A nanobody against a bacterial DUF4202 family protein

The starting nanobody lay across a largely helical face of its target, a bacterial DUF4202 family protein, touching it with all three CDRs and some framework. All binding outcomes and structures here come from computation; none was measured.

Target: MKQYVELLYAGIKVDSIKSAKQNIRAIISKSSVPEDSLHSENVLKWIIKLKSDADEAFQIAALAHDIDRADEHKKVKRKNFSDYNTFKSEHAKNSANILKDILIKCHVKQSIIDESCRLVEQHEVGGDPLSDLLKDADSISFFEINMPFYFQREGYEETLKRCIWGYNRLSSKMKKICQSITYSQKLLDNILIEAINNASEGDKKEIT

Starting nanobody: EVQLVESGGGLVQAGGSLRLSCVASGIITDGTMLAWYRQPPGNERDWVATIYEEVTSYADSVKGRFTVSRDNAKNTLYLQMNSLEPEDTATYYCWDVYRNIWGQGTLVTVSS

Co-folded model of the target and the binder:
């Protein structure tokens, strides 16, 4: 019956966004990095704080922006790049490609696919109001979520370099929020203070 | 000064279940980031699970078998471990991530 098939197809269309988010979360949860799932959800929380009417494309982009990290064989690897910004750009492109495949398989509307993937591809550099917000949400979430795990793995010097880079990427509004973060442990608080002070000096920029 | 004390470890047959507890001497809230790690004999400490606000996450090796939860009223973090395998044998530690406080650990031994 044609009507029966159309009703089933319509039901699938209604659930396509929920299914896409479930698949994105499931893939990210395969990451061996402890903070990856928390970071994904925290960025979603931030974009809603920053833009309360965030649409589904923006929410999908927030969840999926780091999705390439979840598959060790497909992810863009930091060690293959001498320049950290080039690494982050290639990571963003790879994540957008992975996201595109998921959304197509979930039968998500093409306009949502295009906008979500555009935002993911732009999330490291910004360039328009929504991608700037995503960049801000991603950058502040490192300090809020990733920072303690990163420090446990990488130690003081590497964490300081990453924090200087991350702080410099924040908008003026988000820098004020970042300045108020407290970790309840002296080493992380000291790293944050030192990163802020070094960023305000200007041009010391080597991230390894 | 917060302290964390794990309990509930022991010897269990493969396929069995255990529930670990981690009691904090201080207040925990939804804003407290808590994690379970484990150290297999002769190996490094491996991540198991994390809980922060309403978000939980799990290492791939334990997903579907282990559940992390907490009871803030009791200042307690839990790890429900089902379908245990010999590879789950380890000392299990809880970690208050922001405070950087670790418990002393509780040993879980899964026999074949």
């Amino acid at each position: 019956m044609k009507q029966y098939v159309e009703l089933l197809y319509a039901g699938i269309k209604v659930d396509s966004i929920k299914s896409a988010k479930q698949n994105i979360r499931a893939i990210i949860s395969k990451s061996s990095v402890p903070e990856d799932s928390l970071h994904s959800e925290n960025v979603l929380k931030w974009i809603i704080k920053l833009k309360s009417d965030a649409d589904e494309a923006f929410q999908i982009a927030a969840l999926a922006h780091d999705i390439d990290r979840a598959d060790e064989h497909k992810k863009v690897k930091r060690k293959n790049f001498s320049d950290y910004n080039t690494f982050k750009s290639e990571h963003a492109k790879n994540s957008a490609n992975i996201l595109k495949d998921i959304l197509i398989k979930c039968h998500v509307k093409q306009s949502i696919i295009d906008e979500s993937c555009r935002l993911v591809e732009q999330h490291e550099v910004g360039g328009d109001p929504l991608s700037d917000l995503l960049k801000d949400a991603d950058s502040i979430s490192f300090f809020e979520i990733n920072m303690p795990f990163y420090f446990q793995r990488e130690g003081y010097e590497e964490t300081l370099k990453r924090c200087i880079w991350g702080y410099n990427r924040l908008s003026s509004k988000m820098k004020k929020i970042c300045q108020s973060i407290t970790y309840s442990q002296k080493l992380l608080d000291n790293i944050l203070i030192e990163a802020i002070n070094n960023a305000s000096e200007g041009d010391k920029k080597e991230i390894t | 000064e917060v302290q964390l004390v794990e309990s509930g470890g022991g010897l269990v047959q493969a396929g069995g279940s255990l529930r670990l507890s981690c009691v904090a001497s201080g207040i925990i809230t939804d804003g407290t980031m808590l994690a379970w790690y484990r150290q297999p004999p002769g190996n490094e400490r491996d991540w198991v699970a994390t809980i922060y606000e309403e978000v939980t996450s799990y290492a791939d090796s334990v997903k579907g078998r282990f559940t992390v939860s907490r009871d803030n009223a009791k200042n307690t973090l839990y790890l429900q471990m089902n379908s245990l395998e010999p590879e789950d044998t380890a000392t299990y530690y809880c970690w208050d991530v922001y405070r950087n406080i670790w418990g002393q650990g509780t040993l879980v031994t899964v026999s074949s």

Numbering is sequential along each chain rather than by an antibody scheme. The nanobody's M33, T50, Y52 and V55 gathered around target L38, and its E53 formed a salt bridge with target K45. In CDR3, W95 and V97 covered target F149, while Y98 hydrogen-bonded to the target's E144 backbone and Q185. Framework W47 and K63 met target P34 and S29, respectively. Each step made substitutions in the template, the best nanobody so far, and was compared with it.

The first step, G31D/V97I/Y98K, left predicted affinity about the same, and the template stood. Position 31 stayed clear of the target, and isoleucine covered target P148 and F149 as valine had. Lysine gave up the tyrosine's hydrogen bonds but leaned on target Y183, perhaps an even trade.

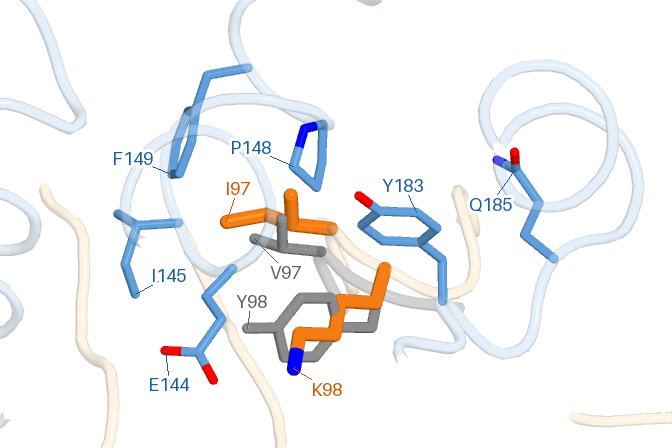
Y98K and V97I near target E144, P148, F149, Y183 and Q185, with old side chains gray, new ones orange and target residues blue. Only one of the repeated predictions is pictured each time, with dashes for its possible hydrogen bonds; the text counts only contacts that most of the models share.

T50M/Y52F/E53W was predicted to diminish binding sharply and was dropped. The complex could not be modelled reliably, so only the old contacts offer clues. The substitutions altered residues touching target L38 and removed the acid paired with target K45; either could have mattered.

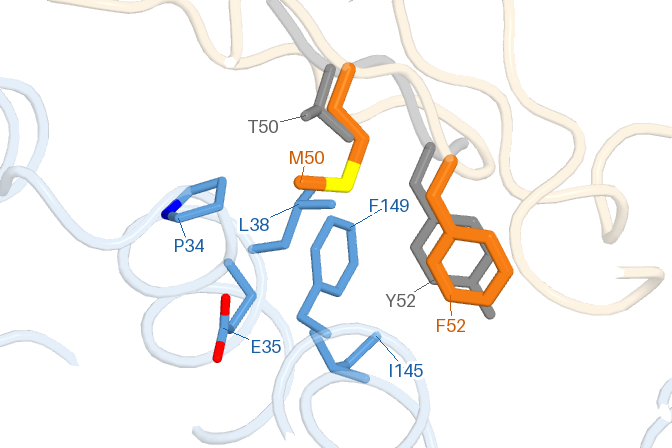
T50M and Y52F beside target L38, I145 and F149.

With T50W/E53L/S57G, predicted affinity was far lower too, and no dependable pose emerged. Again a larger residue replaced the threonine against target L38, and again the salt bridge became impossible. Crowding and an unpartnered target lysine are plausible causes, inseparable from each other or from S57G.

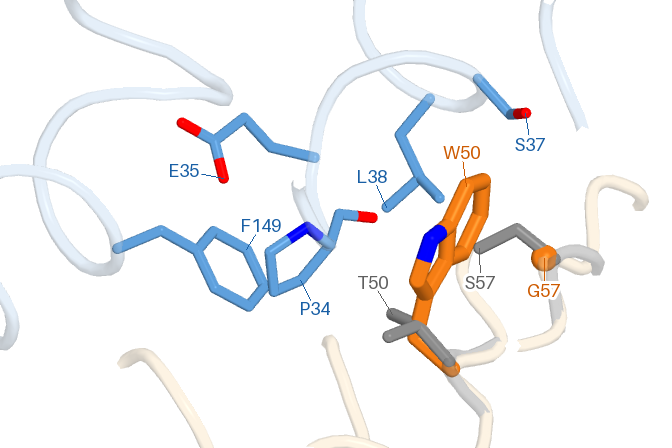
T50W and S57G, overlaid on the template's pose, near target P34, S37 and L38.

G31N/Y52H was predicted to diminish binding greatly, leaving the nanobody's placement uncertain and the template unchanged. G31 had made no lasting contact, whereas Y52 had rested against target L38 and I145, making the smaller, more polar histidine the apparent suspect.

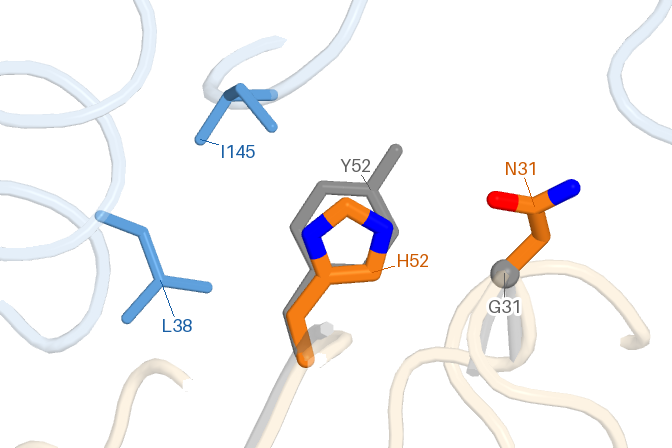
Y52H and G31N, overlaid on the template's pose, with target L38 and I145.

Y52H/Y98L/N100G was predicted to boost binding and became the template. Histidine kept target L38 but lost I145, so it was tolerable in this setting. Leucine retained only the main-chain hydrogen bond to target Q185, and glycine hardly reached that residue, but the nanobody's V97 gained its own main-chain bond to it. CDR3 may have settled more comfortably, though no single substitution can be credited.

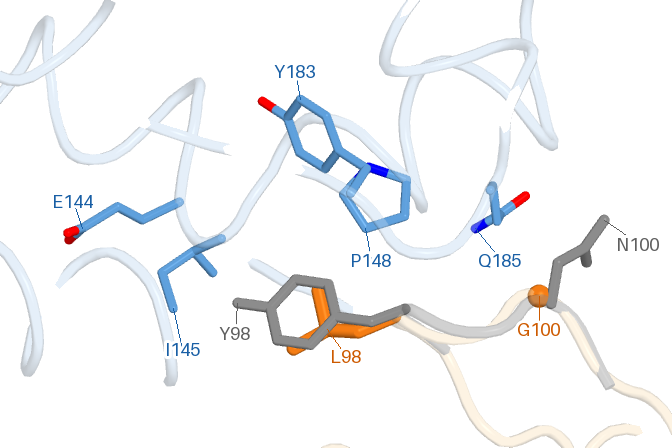
Y98L and N100G near target E144, P148 and Q185.

Predicted affinity was lower for M33V/H52M, which was set aside. Methionine 33 had spanned target L38, I145 and F149; the shorter valine reached only F149. Position 52 still touched target L38, and the nanobody's T50 picked up F149, but its L98 lost the bond to Q185. Thinner hydrophobic coverage is a reasonable explanation.

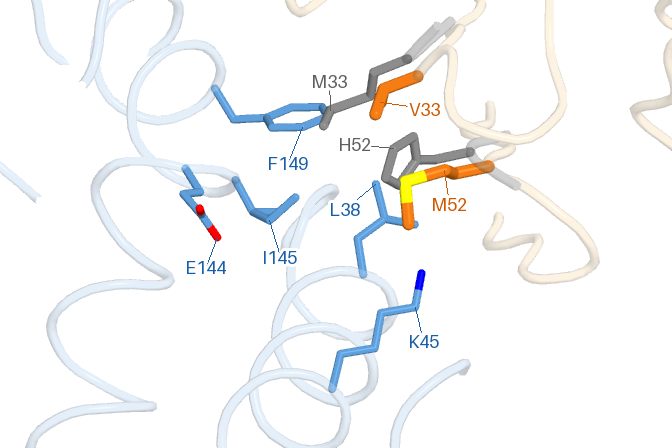
M33V and H52M among target L38, I145 and F149.

L98F/R99L was predicted to diminish binding severely and was not kept. L98 had bonded to target Q185 through its main chain, and R99 had only grazed target S184 and Q185. Without a trustworthy pose, those contacts do not explain the loss.

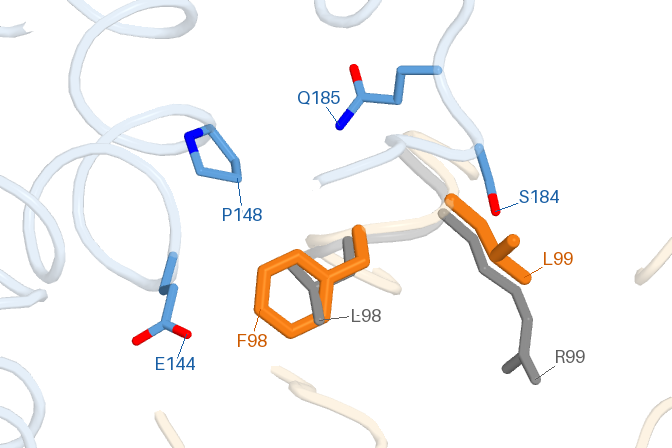
L98F and R99L near target P148, S184 and Q185.

G31N alone made little difference to predicted affinity and was not adopted. Neither glycine nor asparagine engaged the target steadily. Since Y52H was by now in the template, the earlier collapse of this pair seems to have depended on context, perhaps the original CDR3.

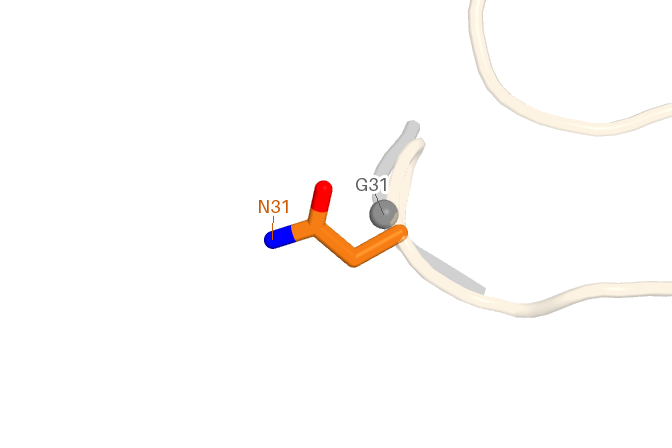
G31N, with no target residue close enough to draw.

For V97I/L98R, predicted affinity was essentially unchanged, so the template stayed. Arginine added a hydrogen bond to the target's E144 backbone. Isoleucine still covered target P148 and F149 but lacked valine's bond to Q185, and the nanobody's M33 lost target L38. Gains and losses may have cancelled.

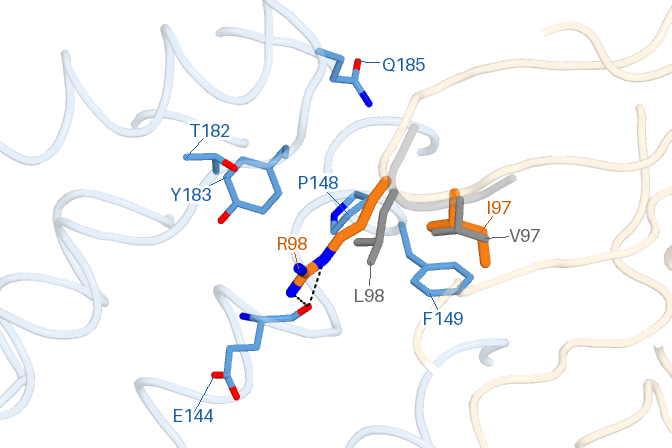
L98R and V97I beside target E144, P148, F149 and Q185.

Predicted affinity was higher with T56L/L98Y, which became the template. The restored tyrosine hydrogen-bonded to the target's E144 backbone, rested against P148 and Y183, and kept the main-chain bond to Q185. Position 56 made no persistent contact before or after, so the contacts point to the tyrosine, although it was not tested alone.

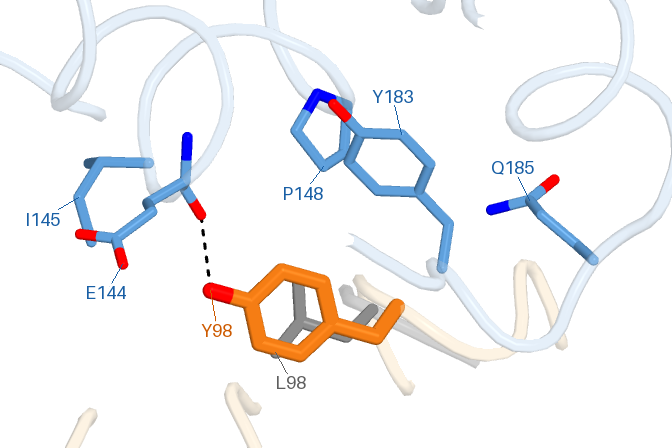
L98Y with target E144, P148, Y183 and Q185.

S57R/Y98F/G100R was predicted to diminish binding steeply and was discarded, with no credible pose. Phenylalanine lacks the tyrosine's hydroxyl, the likely donor to target E144. The arginines also put bulk and charge where small residues had skimmed the target, position 57 by P34 and S37, and position 100 by Q185.

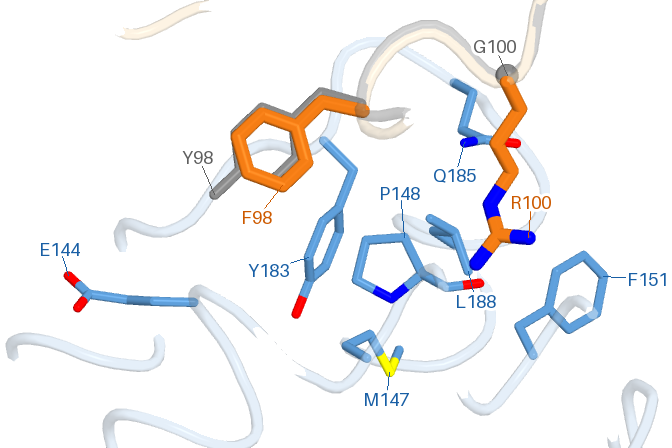
Y98F and G100R, overlaid on the template's pose, near target E144, P148, Y183 and Q185.

S57R/Y98W likewise gave much lower predicted affinity and no settled placement, and was rejected. Tryptophan may have fitted poorly where tyrosine lay against target P148 and Y183, but S57R, shared with the previous step, could account for both results.

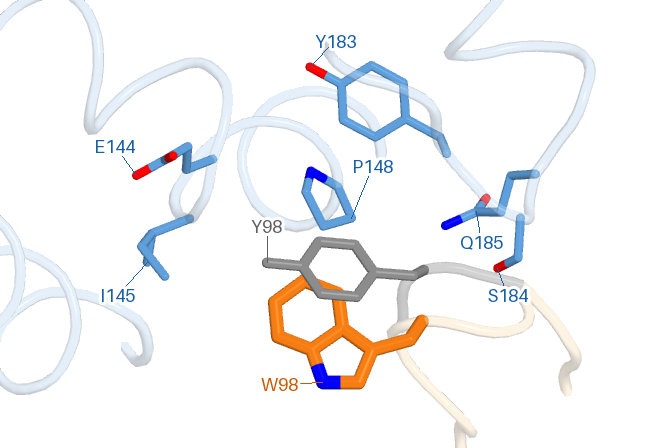
Y98W near target E144, P148, Y183 and Q185.

V55T/Y58Q/Y98P was predicted to diminish binding greatly and was not retained. Threonine kept target L38 and E41 and added S37, while position 58 still only brushed target S29. Proline, which has no backbone NH to donate, lost the tyrosine's hydrogen bonds and packing, and the nanobody's M33 slipped off target F149. That makes proline the likeliest cause.

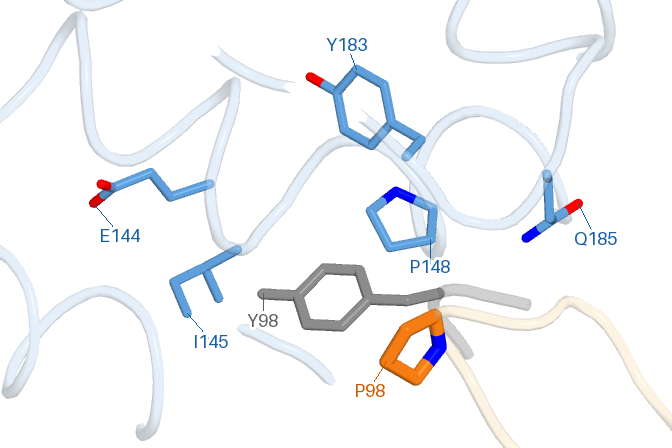
Y98P near target E144, P148, Y183 and Q185.

Predicted affinity was far lower for H52D/V55L/S57D, and the template held. No reliable complex was obtained. Aspartate replaced the histidine against hydrophobic target L38, and another appeared near target P34 and S37, while position 55 grew beside L38 and E41. Negative charge may be unwelcome on this greasy patch bordered by a glutamate.

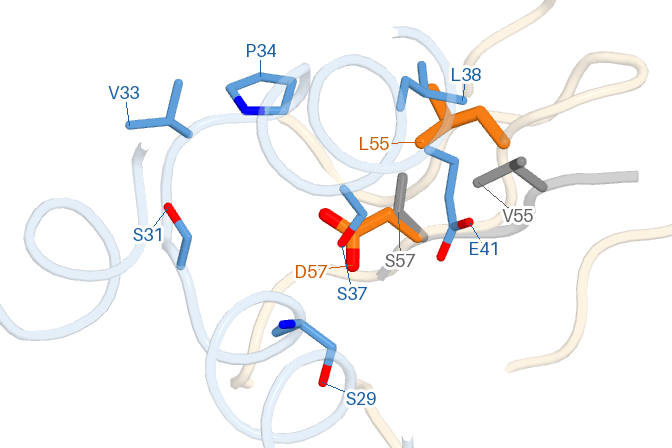
V55L and S57D, overlaid on the template's pose, near target P34, S37, L38 and E41.

Y98R alone was predicted to boost binding and was carried forward. Arginine kept the hydrogen bonds to the target's E144 backbone and Q185, and the contact with Y183, but left P148. The nanobody's S57 gained a bond to the target's P34 backbone, while its V97 lost the one to Q185. A flexible, positive donor may suit the carbonyl of an acidic residue, though arginine had brought no net gain over leucine when paired with V97I.

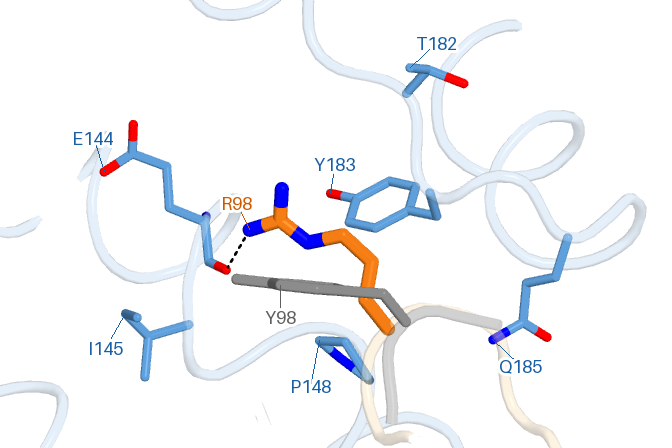
Y98R beside target E144, P148, Y183 and Q185.

The best design overall was therefore Y52H/T56L/Y98R/N100G, with a confidently modelled interface and far higher predicted affinity than the start.

Final nanobody: EVQLVESGGGLVQAGGSLRLSCVASGIITDGTMLAWYRQPPGNERDWVATIHEEVLSYADSVKGRFTVSRDNAKNTLYLQMNSLEPEDTATYYCWDVRRGIWGQGTLVTVSS

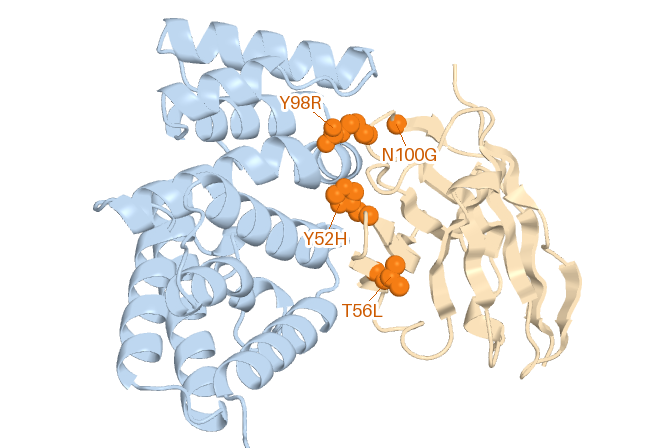
The whole final complex, with the target pale blue, the nanobody pale orange and side chains that differ from the start as orange spheres.

The predictions favor a binder that covers the target's hydrophobic L38, I145, P148 and F149. On the nanobody, that meant a long nonpolar M33, modest T50 and V55, histidine at 52, and W95 with a branched aliphatic residue at 97. Around this core, they favor an acidic E53 facing target K45, a small S57 bonding to the target's P34 backbone, and framework W47 and K63 holding the same loop region. Position 98 did best with a long hydrogen-bond donor, especially arginine, reaching the target's E144 backbone while its main chain held Q185. Position 31 offered no grip.

The changes to avoid were all tested in combination, so each is only a suspect: shortening M33, enlarging T50 while removing the acid at 53, charge at 57, aspartate at 52, and proline, phenylalanine or tryptophan at 98.